Tuning a minibinder against an actinomycete response regulator

The target was a response regulator transcription factor from Actinomycetes, or possibly one domain of it: MLDFRGKKALVIEDDDDIRGLLEIVLSQMGFSVTSLATGRAGLESARSARPDLITLDIGLPDINGVAVLRELRIFHDGKVVMLSARGRQGDIDSAMAAGADAYILKPFRAISLKEELAEIIRR

The starting design was a 67-residue minibinder: HGNFHFPDDMTYTQALIALYRVLPEMDKRGMSPDEQIEYLEEAKRATRNPIFRALLQEQIEHVRANQ

Modelled complex:
Amino acid sequence: MLDFRGKKALVIEDDDDIRGLLEIVLSQMGFSVTSLATGRAGLESARSARPDLITLDIGLPDINGVAVLRELRIFHDGKVVMLSARGRQGDIDSAMAAGADAYILKPFRAISLKEELAEIIRR
Amino acid sequence: HGNFHFPDDMTYTQALIALYRVLPEMDKRGMSPDEQIEYLEEAKRATRNPIFRALLQEQIEHVRANQ
């Protein structure tokens, strides 16, 4: 059983179903979860809450997720996992160069999602 | 079909949500691997959604592999 009680997670994702899925998954792992639908709200929350894990969608309605990541890294050292349907190596490389700790492709695999997230946090 | 009620027209993400709502019950009840397989088979019989049936089958295979 994975147990991250005492850890905070921030989900930045505009899709209602994906945001809800991530809330469920991270809560079942023990995280205290905040979820937001925009990059701007996500940046504000990260400054005050200083989460241990951020899941960050690239395709946000207000700001490109890689640009959000660059802004986060000005002040934030916690783990940031990028989520995207974009599997081209150039897109992955750009996110990693901007400071992502990992890049997970959508759609998520049910068997591995929790363990992938747990592994990233433990690094 | 007993306690399971699933929408017919679930997308992939909705089927994942449904799966993550089913899985914790197996731990809460302390189900053996054989009981888990039967529980997941019951859920699979309760849905016509091909995406959700595939996810449930994948989980059954995972339980078998980790016995």

The site combined helical target residues, including D17, I18, L21, I24, V25, Q28 and K114, with a loop from P107 to I111. The binder's first helix lay across this largely nonpolar surface, while its third helix reached the loop. All structures and binding outcomes here were computed, not measured in an experiment. Each mutant was compared with the parent sequence, meaning the best design at that point, and every mutation was in the binder.

When L16N was introduced, the predicted complex was far weaker. Binder L16, in the first helix, had nestled against target L21, F108 and A110, and the mutant could not be placed reliably. Polar asparagine probably suited that greasy patch poorly.

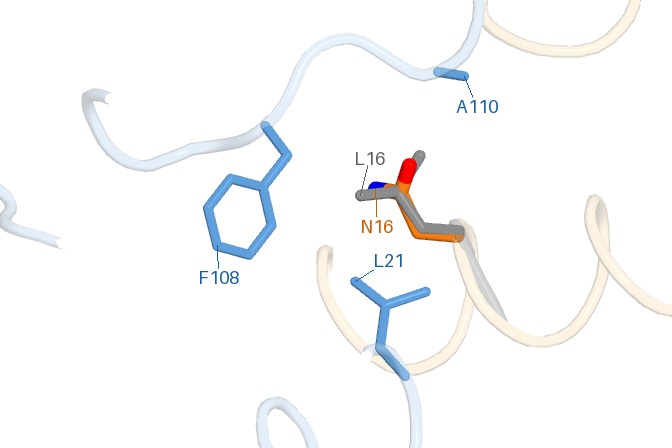
L16N overlaid on the parent's pose, with the old side chain gray, the new one orange, and target L21, F108 and A110 blue. In every panel, a dashed line is a polar contact in that particular model; a bond that most other predictions lack is treated as absent in the text.

Bottom line on I17F: much poorer predicted binding. One position along, binder I17 had rested on target D17, L21 and I24. No dependable binding arrangement emerged with phenylalanine, suggesting that shape mattered here as well as hydrophobicity.

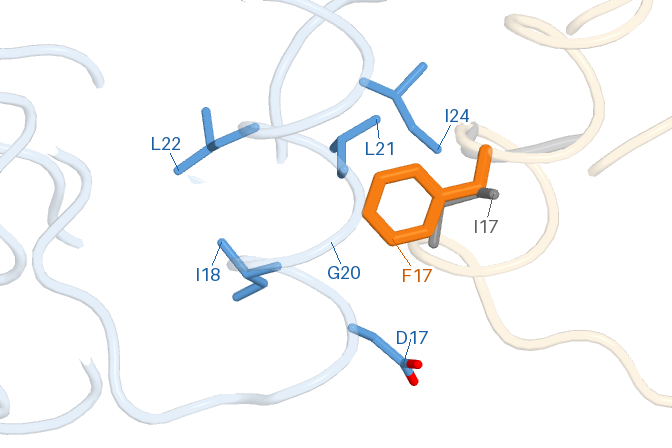
I17F overlaid on the parent's pose, near target D17, G20, L21 and I24.

Think of Q14H, L19K and R21Y together as a large downgrade to modelled binding. Within the first helix, Q14 had hydrogen-bonded to target D17, while L19 and R21 grazed target A110 and I24, respectively. The mutant's placement was uncertain, and no single mutation could be blamed.

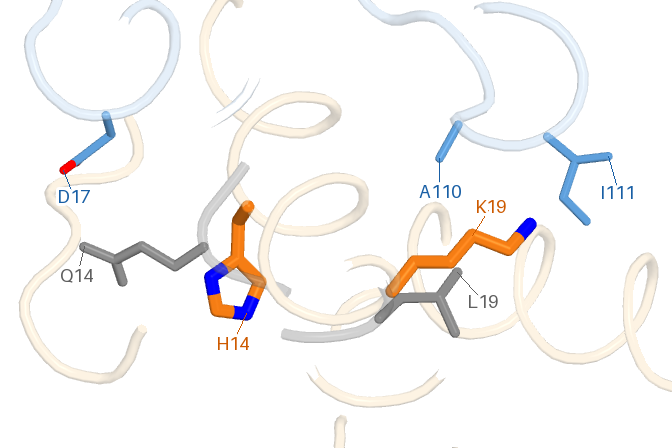
Q14H and L19K with target D17, A110 and I111.

When L16F, I17E and L55R were combined, the modelled complex was much weaker, with no trustworthy pose. Glutamate at 17 may have been repelled by target D17, and phenylalanine at 16 may have crowded target L21 and F108. The third-helix mutation also put a charge where L55 had brushed target A110.

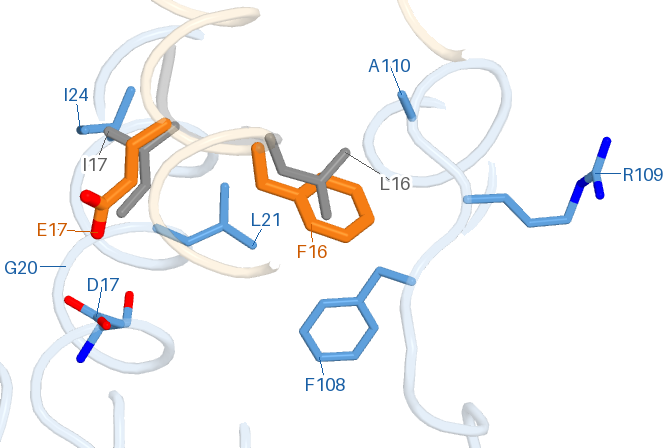
L16F and I17E overlaid on the parent's pose, near target D17, L21, F108 and A110.

The verdict on P24G: improved predicted binding. Both residues made only glancing contact with target Q28, so the contacts did not explain the gain. Proline lacks the backbone hydrogen that helices use for bonding, and removing it may have eased strain in the first helix. This mutant became the parent sequence.

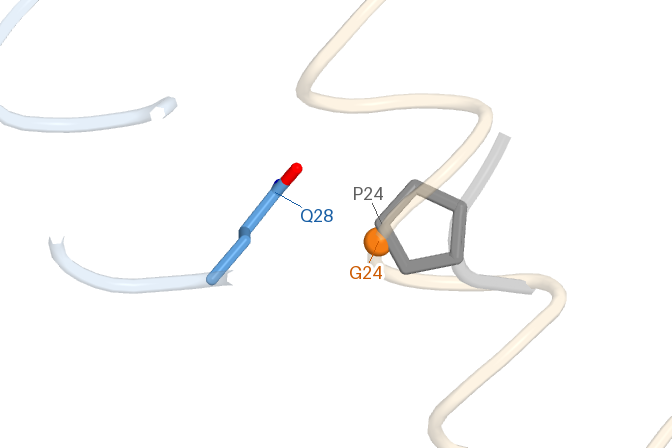
P24G beside target Q28.

Y20K amounted to a large downgrade in predicted binding. The first-helix tyrosine had lain against target L21, V25 and K114 and hydrogen-bonded to the backbone of target A110, while its own backbone bonded to target Q28. Lysine kept no consistent contact and the binder sat differently, suggesting that the ring had been an anchor.

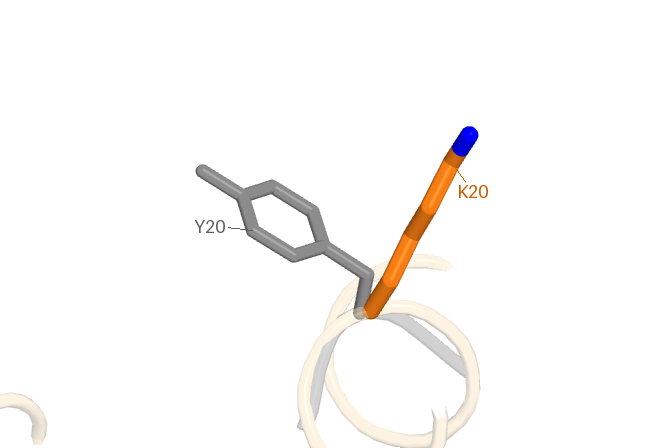
Y20K, with the parent binder overlaid on the new pose and no target residue near enough to draw.

When L16E went in, the computed complex was far weaker. Leucine's contacts with target L21 and A110 gave way to an uncertain placement. Burying a carboxylate is costly, and the result echoed that of asparagine here.

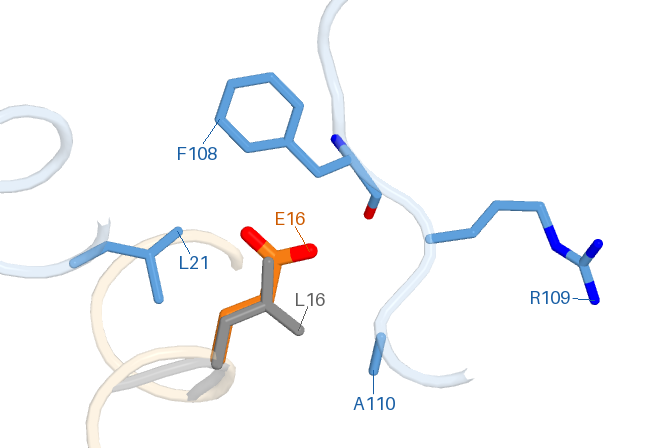
L16E overlaid on the parent's pose, near target L21, F108, R109 and A110.

Bottom line on Y12E: much poorer modelled binding. Binder Y12, early in the first helix, had leaned on target P107 and hydrogen-bonded to the backbone of target F108. Glutamate still reached the proline but lost the bond, and probably made a poor substitute for a flat ring.

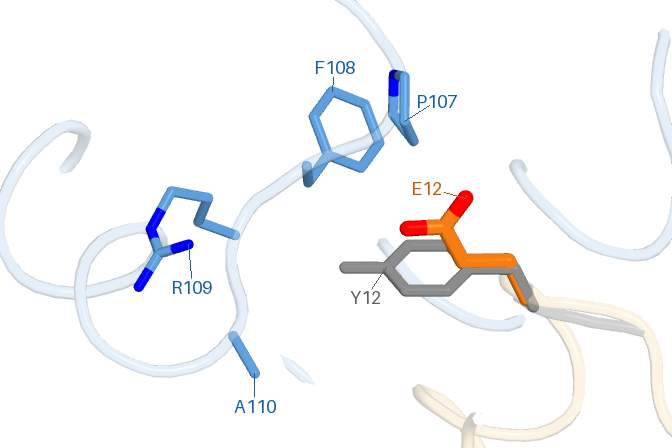
Y12E with target P107, F108, R109 and A110.

Think of Y20F, D27E and Q59H as an upgrade to predicted binding. Phenylalanine traded tyrosine's hydrogen bond to target A110 for nonpolar contact with that residue and kept the other partners. Farther along the first helix, E27 reached target M1, where aspartate had made no lasting contact. In the third helix, H59 settled against target I111, which glutamine had only skimmed. The credit could not be divided, and all three entered the parent sequence.

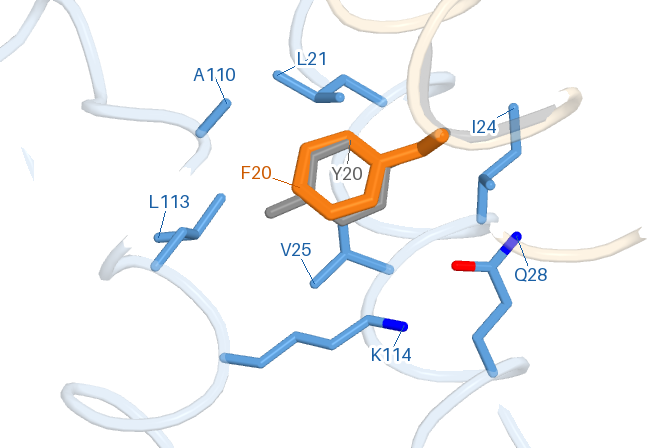
Y20F among target L21, V25, Q28, A110 and K114.

When I17A, F20Q and E58L were introduced, the predicted complex was weaker and differently arranged. Binder position 17 let go of target D17 and L21, and position 20 lost the ring's contacts. In the third helix, position 58 moved from target I111 to target I18, K106, P107 and F108, which apparently did not make up the loss.

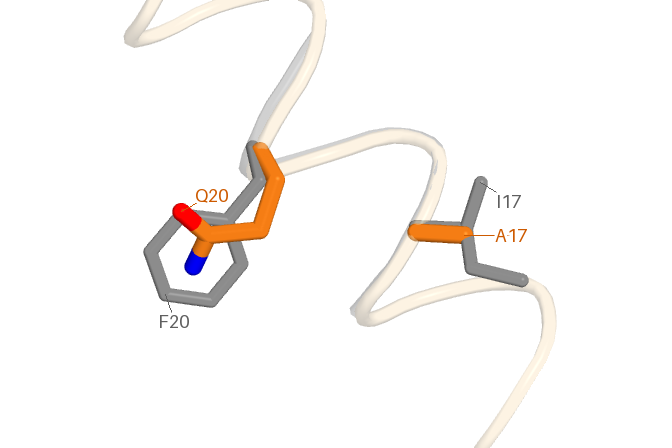
F20Q and I17A, with the parent binder overlaid on the new pose and no target residue near enough to draw.

The verdict on I17F in the updated parent sequence: far poorer predicted binding. Isoleucine had touched target D17 and L21, whereas the ring met target G20, L21 and I24, and binder E58 gained a salt bridge to target R109. The bulkier residue may have disturbed how the helix was seated.

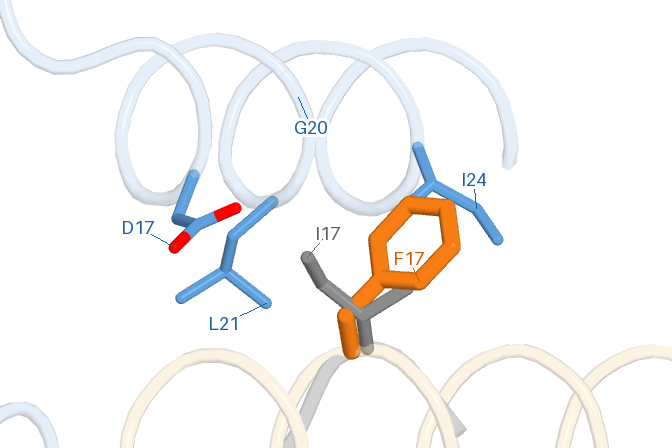
I17F with target D17, G20, L21 and I24.

The reversion G24P was a downgrade to computed binding. Contact with target Q28 stayed marginal, and binder E58 again paired with target R109. The result supported the idea that position 24 acted through the binder's backbone.

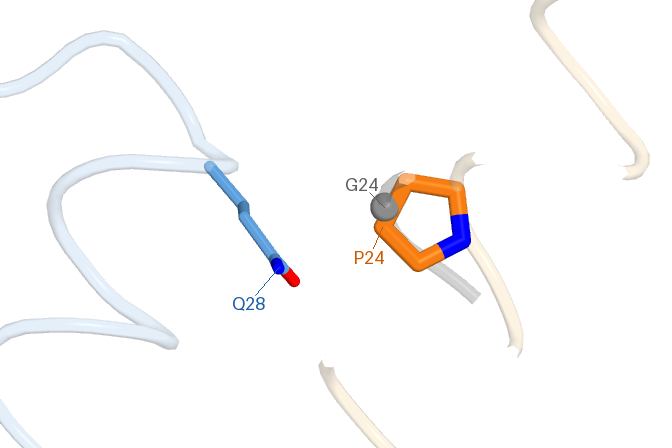
G24P beside target Q28.

When Y12P, Q14E and F20Y came together, the modelled complex was far weaker. Proline lost the hold on target P107 and F108, and glutamate replaced a hydrogen bond to target D17 with a close approach of like charges. Tyrosine regained its bond to the backbone of target A110, so the first two mutations were the likelier culprits, though neither was isolated.

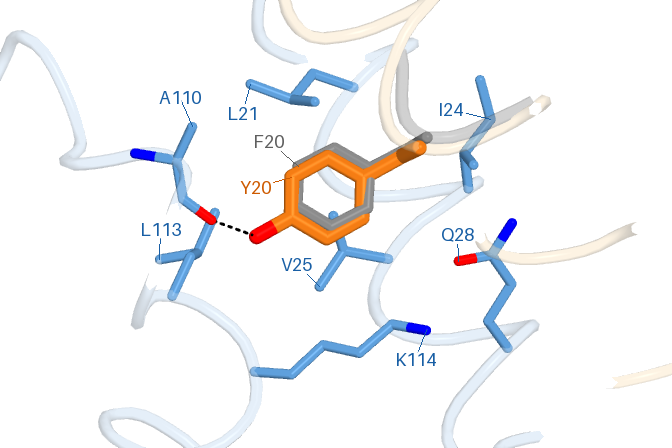
F20Y among target L21, V25, Q28, A110 and K114.

Bottom line on L16I: much poorer predicted binding. Isoleucine touched target L21 and A110 just as leucine had, but binder E58 lost contact with target I111. Branching closer to the backbone may have altered the fit, although the contacts hardly explained so large a drop.

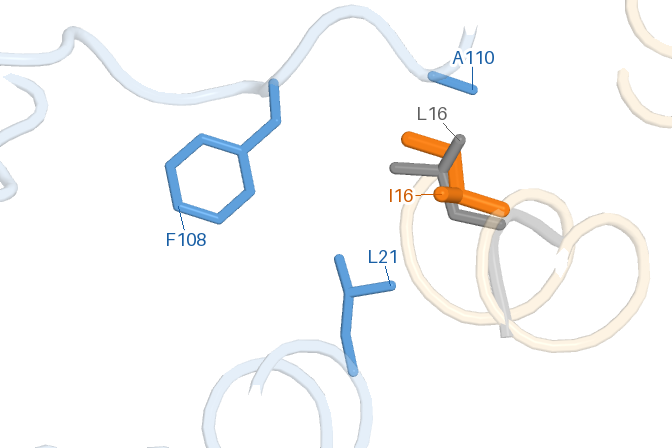
L16I with target L21, F108 and A110.

Think of Q14E, F20Y and G24I as a steep downgrade to expected binding. The parent's Q14 had bonded to target D17, F20 had covered the patch around target V25, and G24 had grazed target Q28. The mutant had no reliable placement, so charge repulsion at position 14 and added bulk at 24 remained guesses.

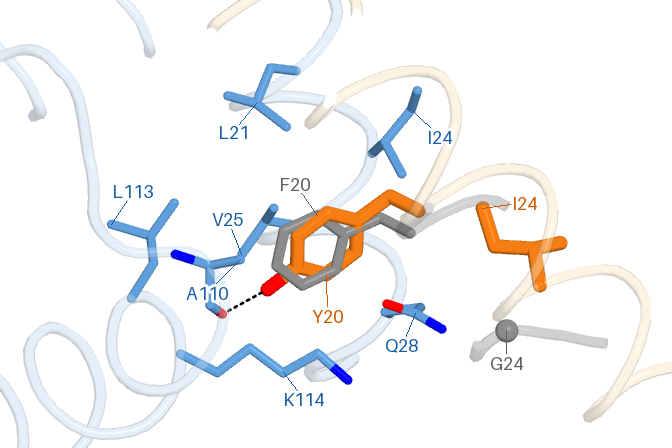
F20Y and G24I with target L21, V25, Q28 and A110.

When L16R, F20M and H59N were introduced, the predicted complex was much weaker and its geometry uncertain. The original residues had together covered target L21, V25, A110 and I111. Arginine in leucine's nonpolar spot was a plausible cause, but losing either ring could also have mattered.

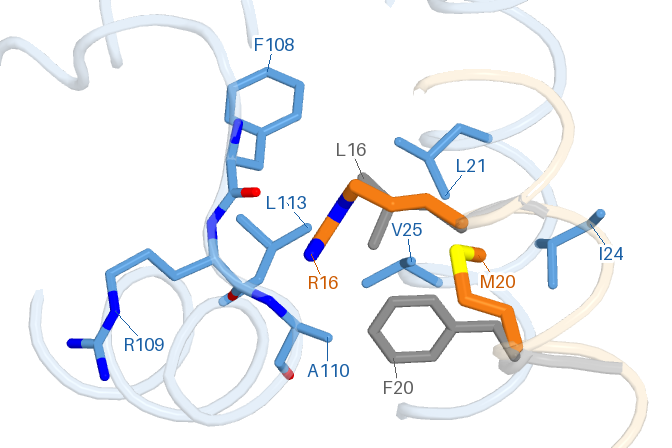
F20M and L16R overlaid on the parent's pose, near target L21, V25, F108 and A110.

The verdict on Y12V, Q14R and L16I: far poorer computed binding. Valine only brushed target P107 and lost the bond to target F108, while isoleucine kept target L21 but not A110. Arginine replaced glutamine's hydrogen bond to target D17 with a salt bridge, and binder E58 left target I111 to pair with target R109. The new charge pairs apparently could not offset the lost contacts.

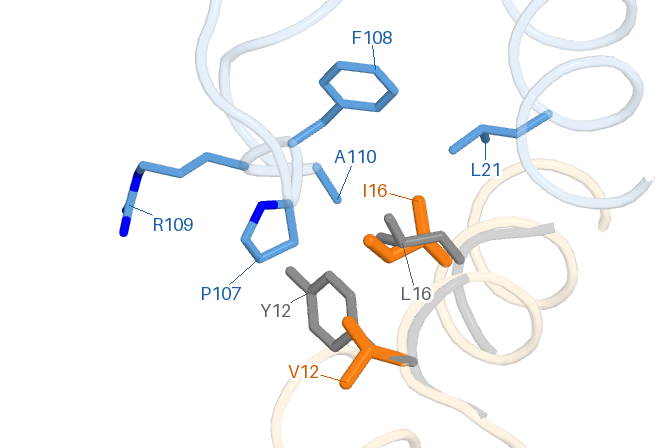
L16I and Y12V with target L21, P107, F108 and A110.

The best design carried P24G, Y20F, D27E and Q59H, had a confidently modelled interface, and was predicted to bind far better than the start: HGNFHFPDDMTYTQALIALFRVLGEMEKRGMSPDEQIEYLEEAKRATRNPIFRALLQEHIEHVRANQ

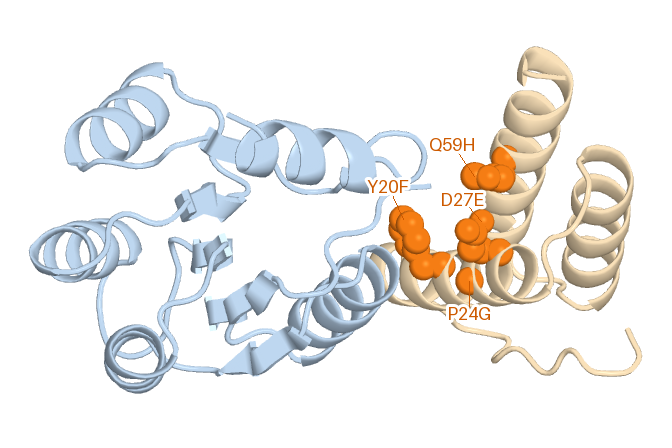
The final complex, with the target pale blue, the binder pale orange, and side chains that differ from the start as orange spheres.

For this target, the predictions favored a first helix with closely fitting nonpolar side chains around target L21: leucine at binder position 16, isoleucine at 17 and an aromatic ring at 20, phenylalanine in the best design. They also favored tyrosine at 12, lying against target P107 and bonding to the backbone of target F108. Binder T13, never varied, contacted target D17, I18 and L21, while neutral Q14 bonded to target D17. At the edges, binder R21 met target I24, E27 met target M1, and E58, H59 and H62 gathered at target I111, though their separate contributions were not established.

The predictions preferred glycine to proline at binder position 24. They disfavored polar residues or even isoleucine at 16, phenylalanine at 17, lysine at 20, glutamate at 12 and, less certainly, a negative charge at 14 facing target D17. Every mutant that gained a salt bridge fared worse, which suggested putting the fit of the nonpolar core ahead of extra charge pairs.